Refining an antibody against a PTS EIIA domain

A leucine jutted from a helix of the target, and in the starting model the antibody's heavy chain surrounded it with greasy, mostly aromatic side chains. That target was a PTS EIIA type-2 domain-containing protein from Spirochaetota, and the binder was an antibody Fv. Every structure and binding effect described here was predicted by computer, not measured.

The target sequence: MNLRTVLTPETVELHLKGTTKEQIIDEMLEILIKAGKVTDKAAALECVLDRERKMSTGMKHGIAIPHGKTDTVSDLVACIGISDNPVDFDSLDQEPCRIFIMTLSPVNKTGPHLQFLAEVSLLFKSADKRQEILKTNDKAEVIRILTE

The starting antibody: VH: DVQLQESGPSLVKPSQTLSLTCSVTGDSISVDLWSWIRKFPGNRLEYMGFVFFNDFIYYNPSLKSRISITRDTSKNQYYLDLNSVTTEDTATYYCANTDKPYWGQGTLVTVSA VL: DIVLTQSPATLSVTPGNSVSLSCRASQSVDDEFHWYQQKSHESPRLLIKYASTLVSGIPSRFSGSGSGTDFTLSINSVETEDFGMYFCQQSLEEYRTFGGGTKLEIK

Folding the sequences together gives this model.
């Protein structure tokens, strides 16, 4: 999977304003709608919230990965959001999150989804890359940091 | 450099549980996909499953009732348990991160009475 | 379940000649398709990823083509070090099925 085929500057938002998990998930879906990647917001929202209720997708080091499977998309779609303020996502390390990576994939195409998540997992290993992403005002730079 | 090393018994009796450990050095197993793959006599490869974040554990459907893959991030190890083995489970077992890629050297496990 | 069928099962070739190995998927896997080499007493080695992308460090005599259900691995001017087993693999599904393998042997 090539991150540059899934992510474009239109799928990056640098200033999420939500203060709750649900508000962040709603804003992230709006990124995908605005980029033309999702047309059925209600179906997408329901699948992400249903997944989140089973187990929080707040991970470590201020990163959360809200996601869902839905046949309302034909291929993997993804977006990245950076929040101005820390948001509680009930994360594994108990820290609030500022870096959000949302994915939606068809039910039967999980391989590309997992490969995408494996590639972005470098953010858990690199404090330098996390800091660069949090400081930038350039959407294309976010993508560059992830692909390099 | 990253190294993966399989360890465990080389002989297991039918109906017992085959248990293997993969020890990883040079990289962290707390993220990424970490897999078990086996090669049967006759050179057929079978992807058994993987672990990635605890809620992303996937198994080959043909093994789903018998297989368990777990990890201990404090030891940087991940594990394979295969229950109720038969002689059909005789194979060389590999741990791997196929995306990087990294592979262990493989360990032959024979299932025999 | 996605089944990958490799042909031929065995291919005998004189070094210097070119060969093609075939793999057919039982349903489309898009470009989520890879080729591995395994020599005796070694772990599998990734040659081609995503149908046609040559992995860094793999000789340029290896190439891959195809999409959907029909895939081909080509070896231009086979060298003695190329003999061994070749496997195709799909990654569209998370359990990532392998083909049955093609043995490439000296003629």
């Amino acid at each position: 999977m090539n991150l540059r085929t899934v992510l474009t500057p239109e799928t990056v938002e640098l200033h999420l304003k939500g203060t709750t998990k649900e508000q962040i998930i709603d804003e992230m879906l709006e990124i995908l709608i605005k980029a033309g990647k999702v047309t059925d917001k209600a179906a997408a929202l329901e699948c992400v919230l249903d997944r989140e209720r089973k187990m929080s997708t707040g991970m470590k080091h201020g990163i959360a990965i809200p996601h869902g499977k839905t046949d309302t998309v034909s291929d993997l779609v993804a977006c990245i959001g950076i929040s101005d303020n820390p948001v509680d996502f009930d994360s594994l390390d108990q820290e609030p999150c500022r870096i959000f990576i949302m994915t939606l994939s068809p039910v039967n195409k999980t391989g590309p989804h997992l490969q995408f998540l494996a590639e972005v997992s470098l953010l858990f290993k690199s404090a330098d890359k996390r800091q660069e992403i949090l400081k930038t005002n350039d959407k294309a730079e976010v993508i560059r940091i992830l692909t390099e | 450099d990253v190294q993966l090393q399989e360890s465990g018994p080389s002989l297991v009796k039918p109906s017992q549980t085959l248990s293997l450990t993969c020890s990883v050095t040079g990289d962290s197993i707390s993220v990424d996909l970490w897999s078990w793959i086996r090669k049967f006599p006759g050179n057929r490869l079978e992807y058994m499953g993987f672990v990635f974040f605890n809620d992303f554990i996937y198994y080959n459907p043909s093994l789903k009732s018998r297989i368990s893959i777990t990890r201990d991030t404090s030891k940087n190890q991940y594990y394979l348990d295969l229950n109720s083995v038969t002689t059909e489970d005789t194979a060389t077992y590999y741990c791997a991160n196929t995306d990087k890629p990294y592979w262990g050297q493989g360990t032959l496990v024979t299932v025999s009475a | 379940d996605i089944v990958l069928t490799q042909s031929p099962a065995t291919l005998s070739v004189t070094p210097g000649n070119s060969v093609s190995l075939s793999c057919r998927a039982s349903q489309s896997v898009d470009d989520e398709f890879h080729w591995y080499q395994q020599k005796s007493h070694e772990s599998p080695r990734l040659l081609i990823k995503y149908a046609s992308t040559l992995v860094s460090g793999i000789p340029s005599r290896f190439s891959g083509s195809g999409s959907g259900t029909d895939f081909t691995l080509s070896i231009n001017s086979v060298e003695t070090e190329d003999f061994g087993m070749y496997f195709c693999q799909q990654s569209l599904e998370e359990y990532r099925t392998f083909g049955g393998g093609t043995k490439l042997e000296i003629k």

Antibody residues carry HC for the heavy chain or LC for the light chain, and unprefixed residues belong to the target. Numbering runs sequentially along each chain rather than by an antibody scheme.

The leucine was Leu114, with Leu117 and Ala118 beside it. Heavy-chain loops also reached Phe124, Lys125 and a patch around Met55 and Met59, while the light chain lay along Lys109 to Pro112. Each round made substitutions in the best design so far, called the baseline.

In round 1, with HC L33Q, the antibody was expected to bind less tightly. HC Leu33, in CDR-H1, had rested against Leu114, and the glutamine variant could not be placed reliably on the target. A polar amide was probably a poor partner for that hydrocarbon side chain. The starting design remained the baseline.

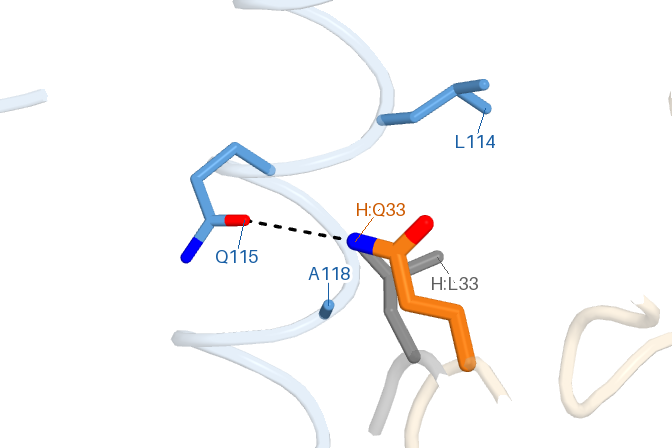
HC L33Q near Leu114, Gln115 and Ala118, with the old side chain in gray, the new one in orange and target residues in blue. Dashes in these pictures mark polar contacts in a single prediction; the text counts only contacts that most of the models share.

The round 2 antibody, bearing HC F52L and LC L92K, was predicted to stick worse than the baseline. HC Phe52 had covered Leu114, Leu117 and Ala118, while LC Leu92 had leaned on Lys109 and Pro112 and shared a backbone hydrogen bond with Gly111. No dependable complex emerged. Losing the ring or putting a positive charge beside Lys109 could each have hurt, and neither substitution was kept.

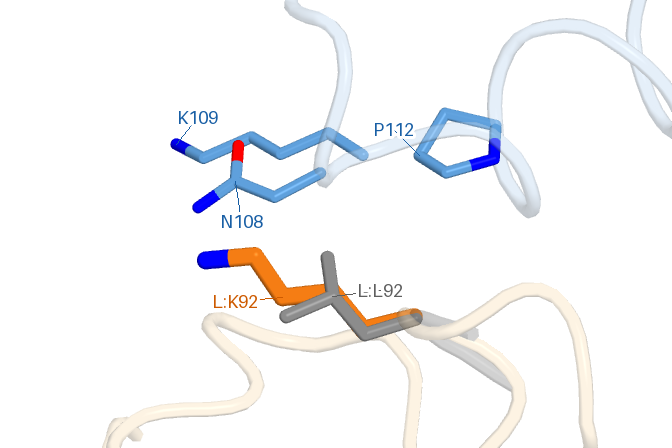
LC L92K laid onto the earlier design's pose, beside Asn108, Lys109 and Pro112.

Computed binding after LC E32Q, in round 3, was stronger. Both glutamate and glutamine lay against Pro112 from CDR-L1, so the benefit may have come from removing a charge next to a nonpolar ring. Elsewhere, HC Asp32 gained a hydrogen bond to Ser121, HC Val31 let go of Ser121 and Lys125, and LC Asp30 no longer sat near the like charge of Asp75. This became the baseline.

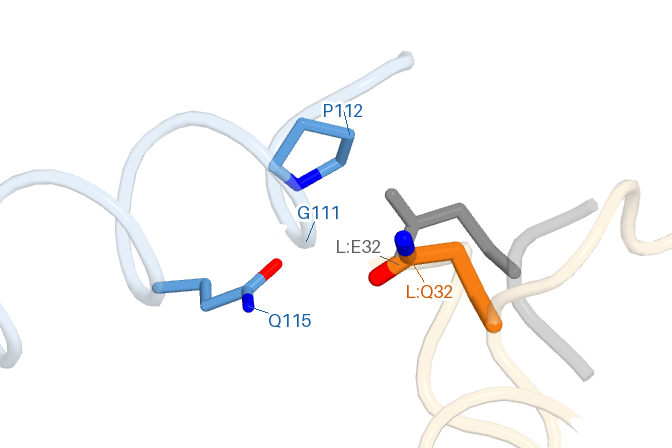
LC E32Q with Gly111, Pro112 and Gln115.

With HC N54R in round 4, the antibody was expected to bind more tightly. The asparagine, in CDR-H2, had touched only Met55. Arginine extended along Met55, Ser56, Met59 and the target's Leu92, and hydrogen-bonded to the backbone of Ser56, Gly58 and Asp90. Its long stem and donor-rich tip seemed well matched to a patch of greasy side chains and available carbonyls. Although HC Phe56 lost contact with Leu114, the substitution was carried forward.

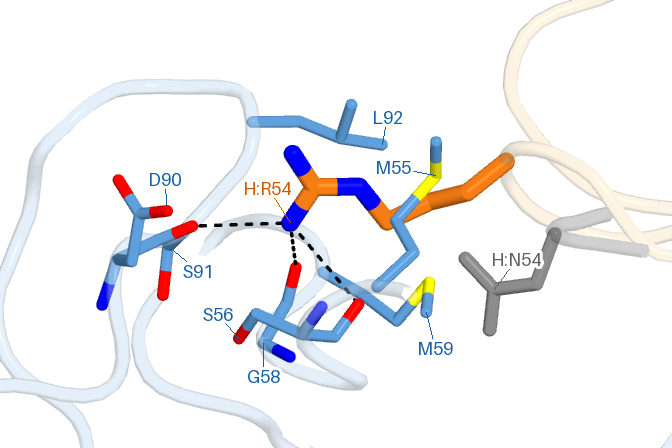
HC N54R among the target's Met55, Ser56, Gly58, Met59, Asp90 and Leu92.

Round 5's antibody, bearing LC Y50H, was modelled as sticking far worse than the baseline. The CDR-L2 tyrosine had pressed against Gln115, whereas histidine only grazed Met1. The smaller ring apparently could not fill the same space, and new contacts from HC Leu33 to Leu114 and LC Glu94 to Thr110 did not compensate. Tyrosine stayed.

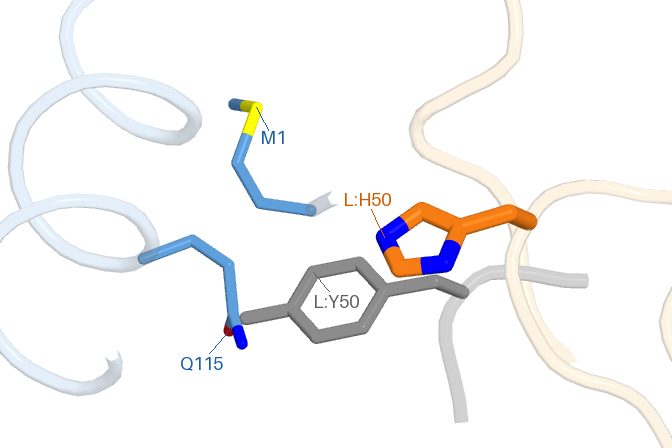
LC Y50H with Met1 and Gln115.

In round 6, predicted binding after LC R96E was far weaker. This CDR-L3 arginine had merely brushed Leu114, yet the variant had no trustworthy placement on the target. So slight a contact did not explain the loss, though reversing the charge may have disturbed the neighbouring antibody loops. The substitution was dropped.

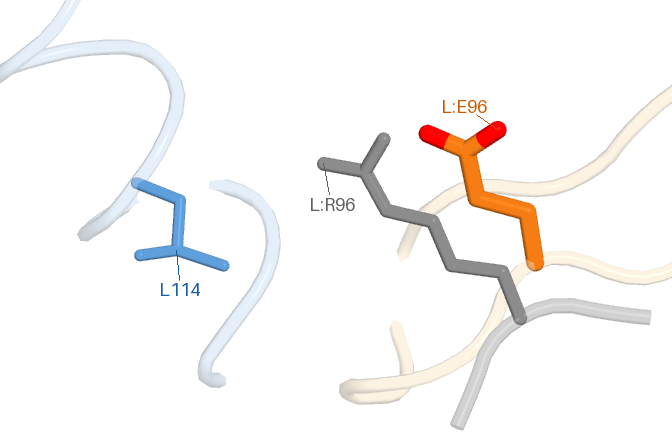
LC R96E beside Leu114.

With HC V31L and LC Y50H together in round 7, the antibody was expected to bind less tightly. HC Leu31 met Phe124 as valine had, while LC His50 only skimmed Met1 and Gln115. Among other shifts, HC Phe53 lost Phe124 and HC Arg54 lost its bond to Asp90. Given round 5, histidine was the likely liability, and the leucine may have softened the damage. The baseline held.

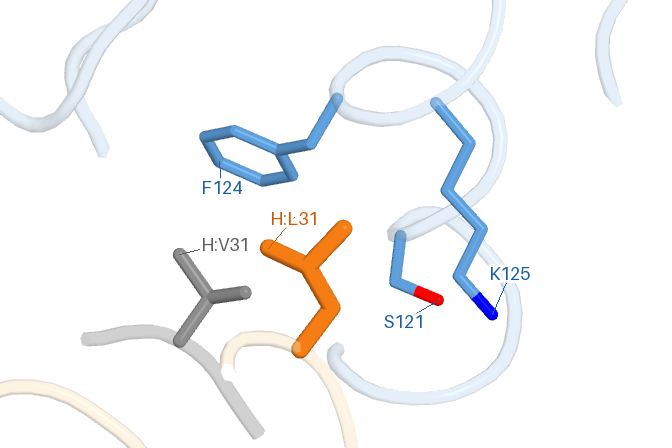
HC V31L with Ser121, Phe124 and Lys125.

The antibody bearing HC K100G, in round 8, was predicted to hold the target less well than the baseline. The CDR-H3 lysine had sat close to the like charge of Lys125, and glycine made no lasting contact. The antibody also shifted, drawing HC Leu33 onto Leu114 and Ala118 but pulling HC Val31 and HC Phe53 off Phe124. Glycine's flexibility perhaps cost more than relieving the repulsion saved, and it was not adopted.

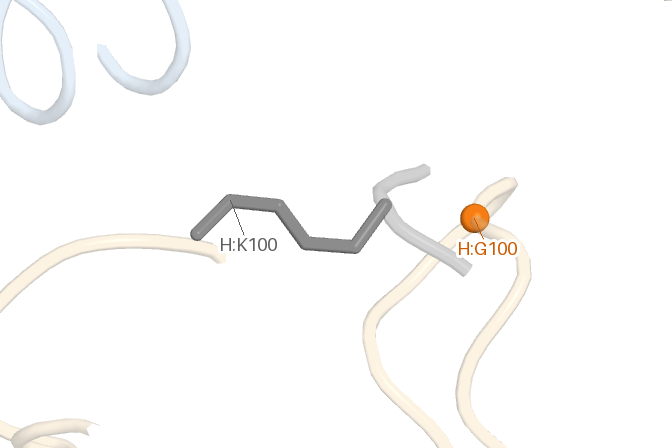
HC K100G, with the old antibody laid onto the new pose and no target residue near enough to draw.

Modelled binding after LC L92F, in round 9, was about the same. Phenylalanine preserved the backbone hydrogen bonds to Thr110 and Gly111 but gave up leucine's contact with Lys109, which also lost its salt bridge to LC Asp30. This suggested that the backbone pairing could accommodate another hydrophobic side chain. The baseline kept its leucine.

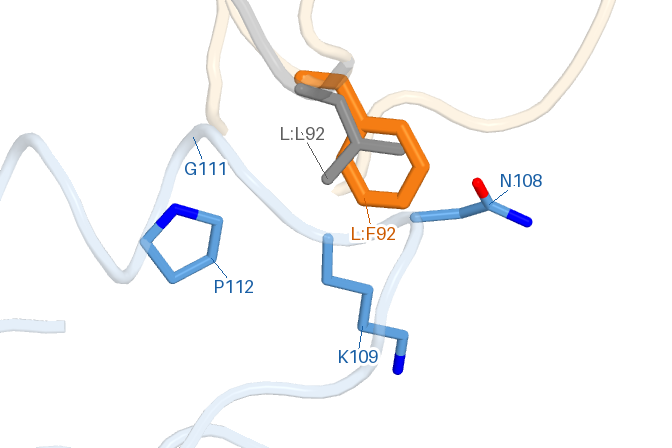
LC L92F with Asn108, Lys109, Gly111 and Pro112.

In round 10, with HC V31Y and HC F53L, the antibody was expected to bind more tightly. HC Tyr31 lay against both Phe124 and Lys125, where valine had reached only Phe124. HC Leu53 kept Leu117 but surrendered the phenylalanine's contacts with Met59, Ile65 and Phe124. Meanwhile HC Phe52 gained Ala118, and HC Phe56 gained Leu114 and Leu117. Redistributing bulk may have seated CDR-H2 better on the helix, but neither substitution was tested alone. Both entered the baseline.

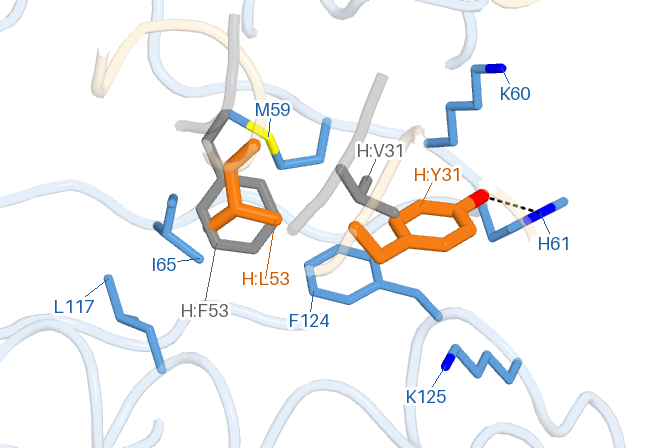
HC F53L and HC V31Y with Met59, Ile65, Leu117, Phe124 and Lys125.

The round 11 antibody, bearing HC D99L and HC K100R, was predicted to stick better than the baseline. HC Asp99 had made no stable contact, whereas leucine settled against Gln115 and formed a backbone hydrogen bond with it. HC Arg100 bonded to the backbone of Ala118, replacing the lysine's close approach to Lys125. These CDR-H3 footholds apparently outweighed losses that included the salt bridge from HC Asp32 to Lys125 and a hydrogen bond from LC Gln32 to Gln115. The pair went forward, with no way to divide the credit.

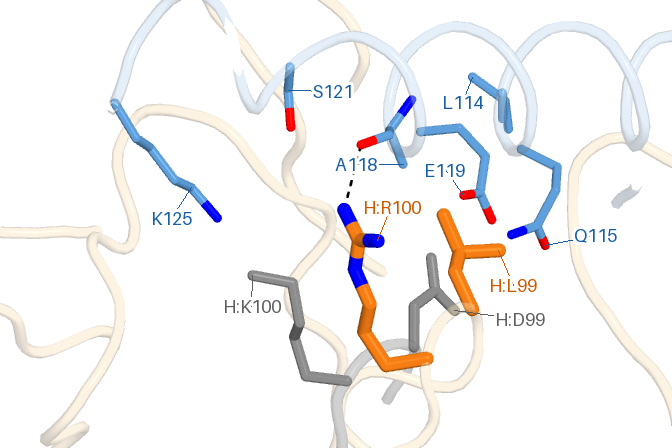
HC K100R and HC D99L with Leu114, Gln115, Ala118, Glu119 and Lys125.

Computed binding after HC F52K, in round 12, was far weaker. The phenylalanine had spanned Leu114, Leu117 and Ala118, and the lysine variant found no convincing fit. Putting a charge against the hydrophobic middle of the site was the probable cause. Phenylalanine was retained.

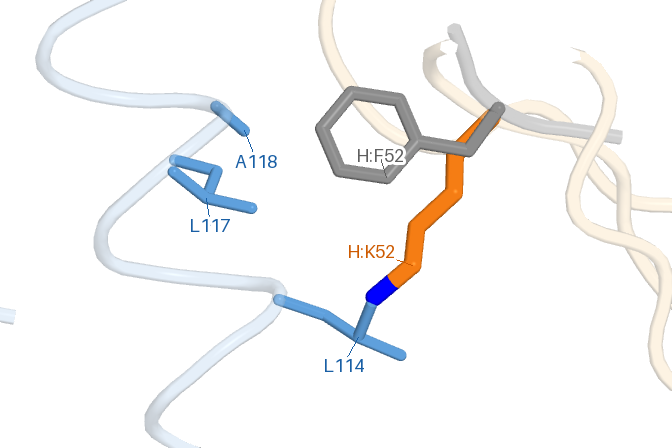
HC F52K laid onto the earlier design's pose, beside Leu114, Leu117 and Ala118.

With LC L92H in round 13, the antibody was expected to bind less tightly. Histidine kept both the contact with Lys109 and the backbone bond to Gly111, and LC Asp30 even moved clear of Asp75, so the contacts offered no explanation. Since phenylalanine had been tolerated, the position may have preferred a less polar side chain. The baseline was unchanged.

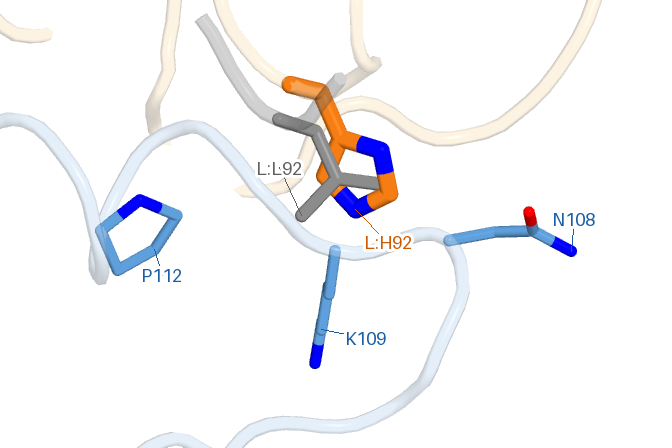
LC L92H with Asn108, Lys109 and Pro112.

In round 14, the antibody bearing HC R54K was modelled as sticking about as well as the baseline. Lysine reproduced arginine's contacts with Met55, Met59 and the target's Leu92, along with its bonds to the Ser56 and Gly58 backbone. Either long, positively charged side chain seemed to serve, and arginine stayed.

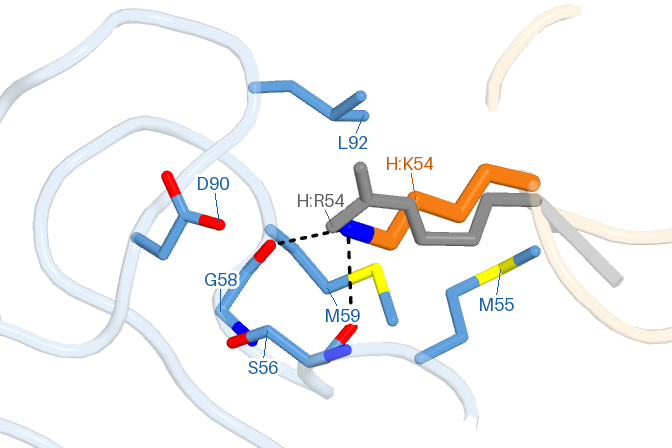
HC R54K among the target's Met55, Ser56, Gly58, Met59, Asp90 and Leu92.

Predicted binding after HC L99S and LC E93T, in round 15, was about the same. HC Ser99 held the backbone hydrogen bond with Gln115 but lost leucine's packing there. LC Thr93, like the glutamate before it, only brushed Thr110 and Gly111, adding a light touch on Asn108. Elsewhere, HC Arg100 traded its Ala118 bond for contact with Leu122, LC Glu94 reached Leu114 and HC Tyr31 left Phe124. Gains and losses may have cancelled, and neither substitution was taken up.

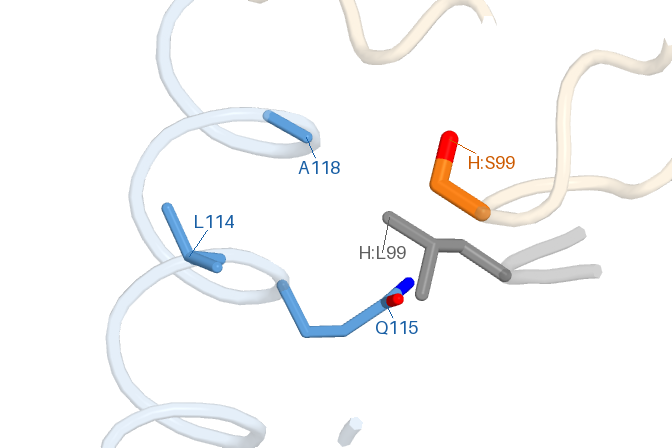
HC L99S with Leu114, Gln115 and Ala118.

With HC Y31F and LC L92T in round 16, the antibody was expected to bind far less tightly. HC Phe31 still lay on Phe124 and Lys125 but lacked the tyrosine's backbone hydrogen bond with Ser121. LC Thr92 kept the Gly111 bond but lost Lys109, and LC Tyr50 replaced HC Leu99 in packing against Gln115. The missing hydrogen bond, the small polar threonine or both could have been responsible. The pair was discarded.

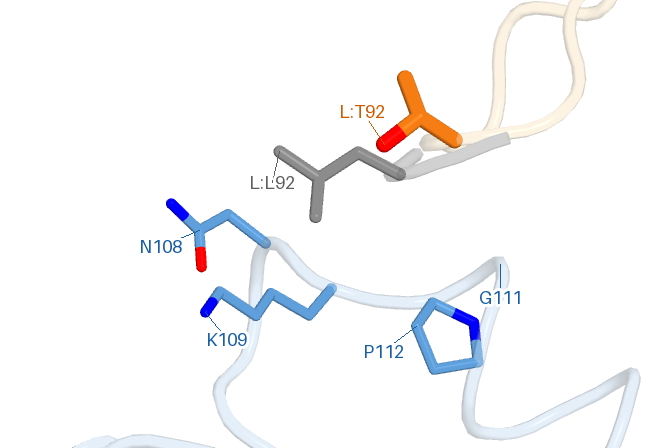
LC L92T with Asn108, Lys109, Gly111 and Pro112.

The best design overall was the round 11 antibody, which was predicted to bind far better than the start, with a confidently modelled interface. It carried HC V31Y, HC F53L, HC N54R, HC D99L, HC K100R and LC E32Q.

Its sequence: VH: DVQLQESGPSLVKPSQTLSLTCSVTGDSISYDLWSWIRKFPGNRLEYMGFVFLRDFIYYNPSLKSRISITRDTSKNQYYLDLNSVTTEDTATYYCANTLRPYWGQGTLVTVSA VL: DIVLTQSPATLSVTPGNSVSLSCRASQSVDDQFHWYQQKSHESPRLLIKYASTLVSGIPSRFSGSGSGTDFTLSINSVETEDFGMYFCQQSLEEYRTFGGGTKLEIK

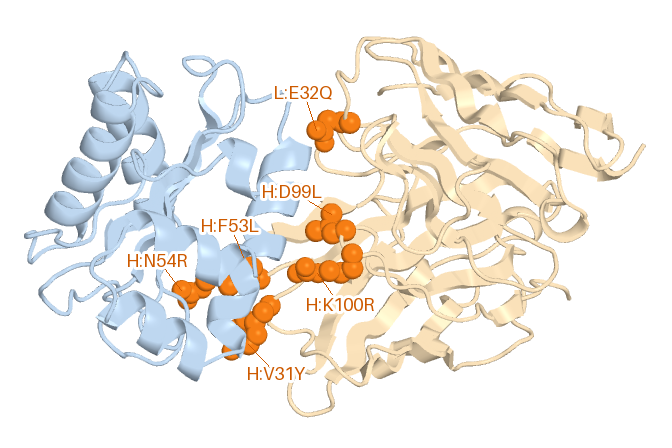
The whole final complex, with the target in pale blue, the antibody in pale orange and side chains that differ from the start as orange spheres.

At the centre of this site, the predictions favored a hydrophobic cover for Leu114, Leu117 and Ala118, supplied by HC Leu33, HC Phe50, HC Phe52 and HC Phe56. Beside it, they favored arginine or lysine at HC 54, long enough to cross the methionines and bond to the backbone of Ser56 and Gly58. Tyrosine at HC 31, lying over Phe124 and Lys125, did well together with leucine at HC 53. So did the pairing of HC Leu99 and HC Arg100 against Gln115 and Ala118, although serine appeared tolerable at HC 99.

On the light chain, the predictions favored neutral glutamine at LC 32 against Pro112, tyrosine at LC 50, and leucine or phenylalanine at LC 92 with its backbone paired to Gly111. They argued against polar or charged side chains at HC 33 and HC 52, glycine at HC 100, histidine at LC 50 or LC 92, and reversing the charge of LC Arg96, however little it touched the target.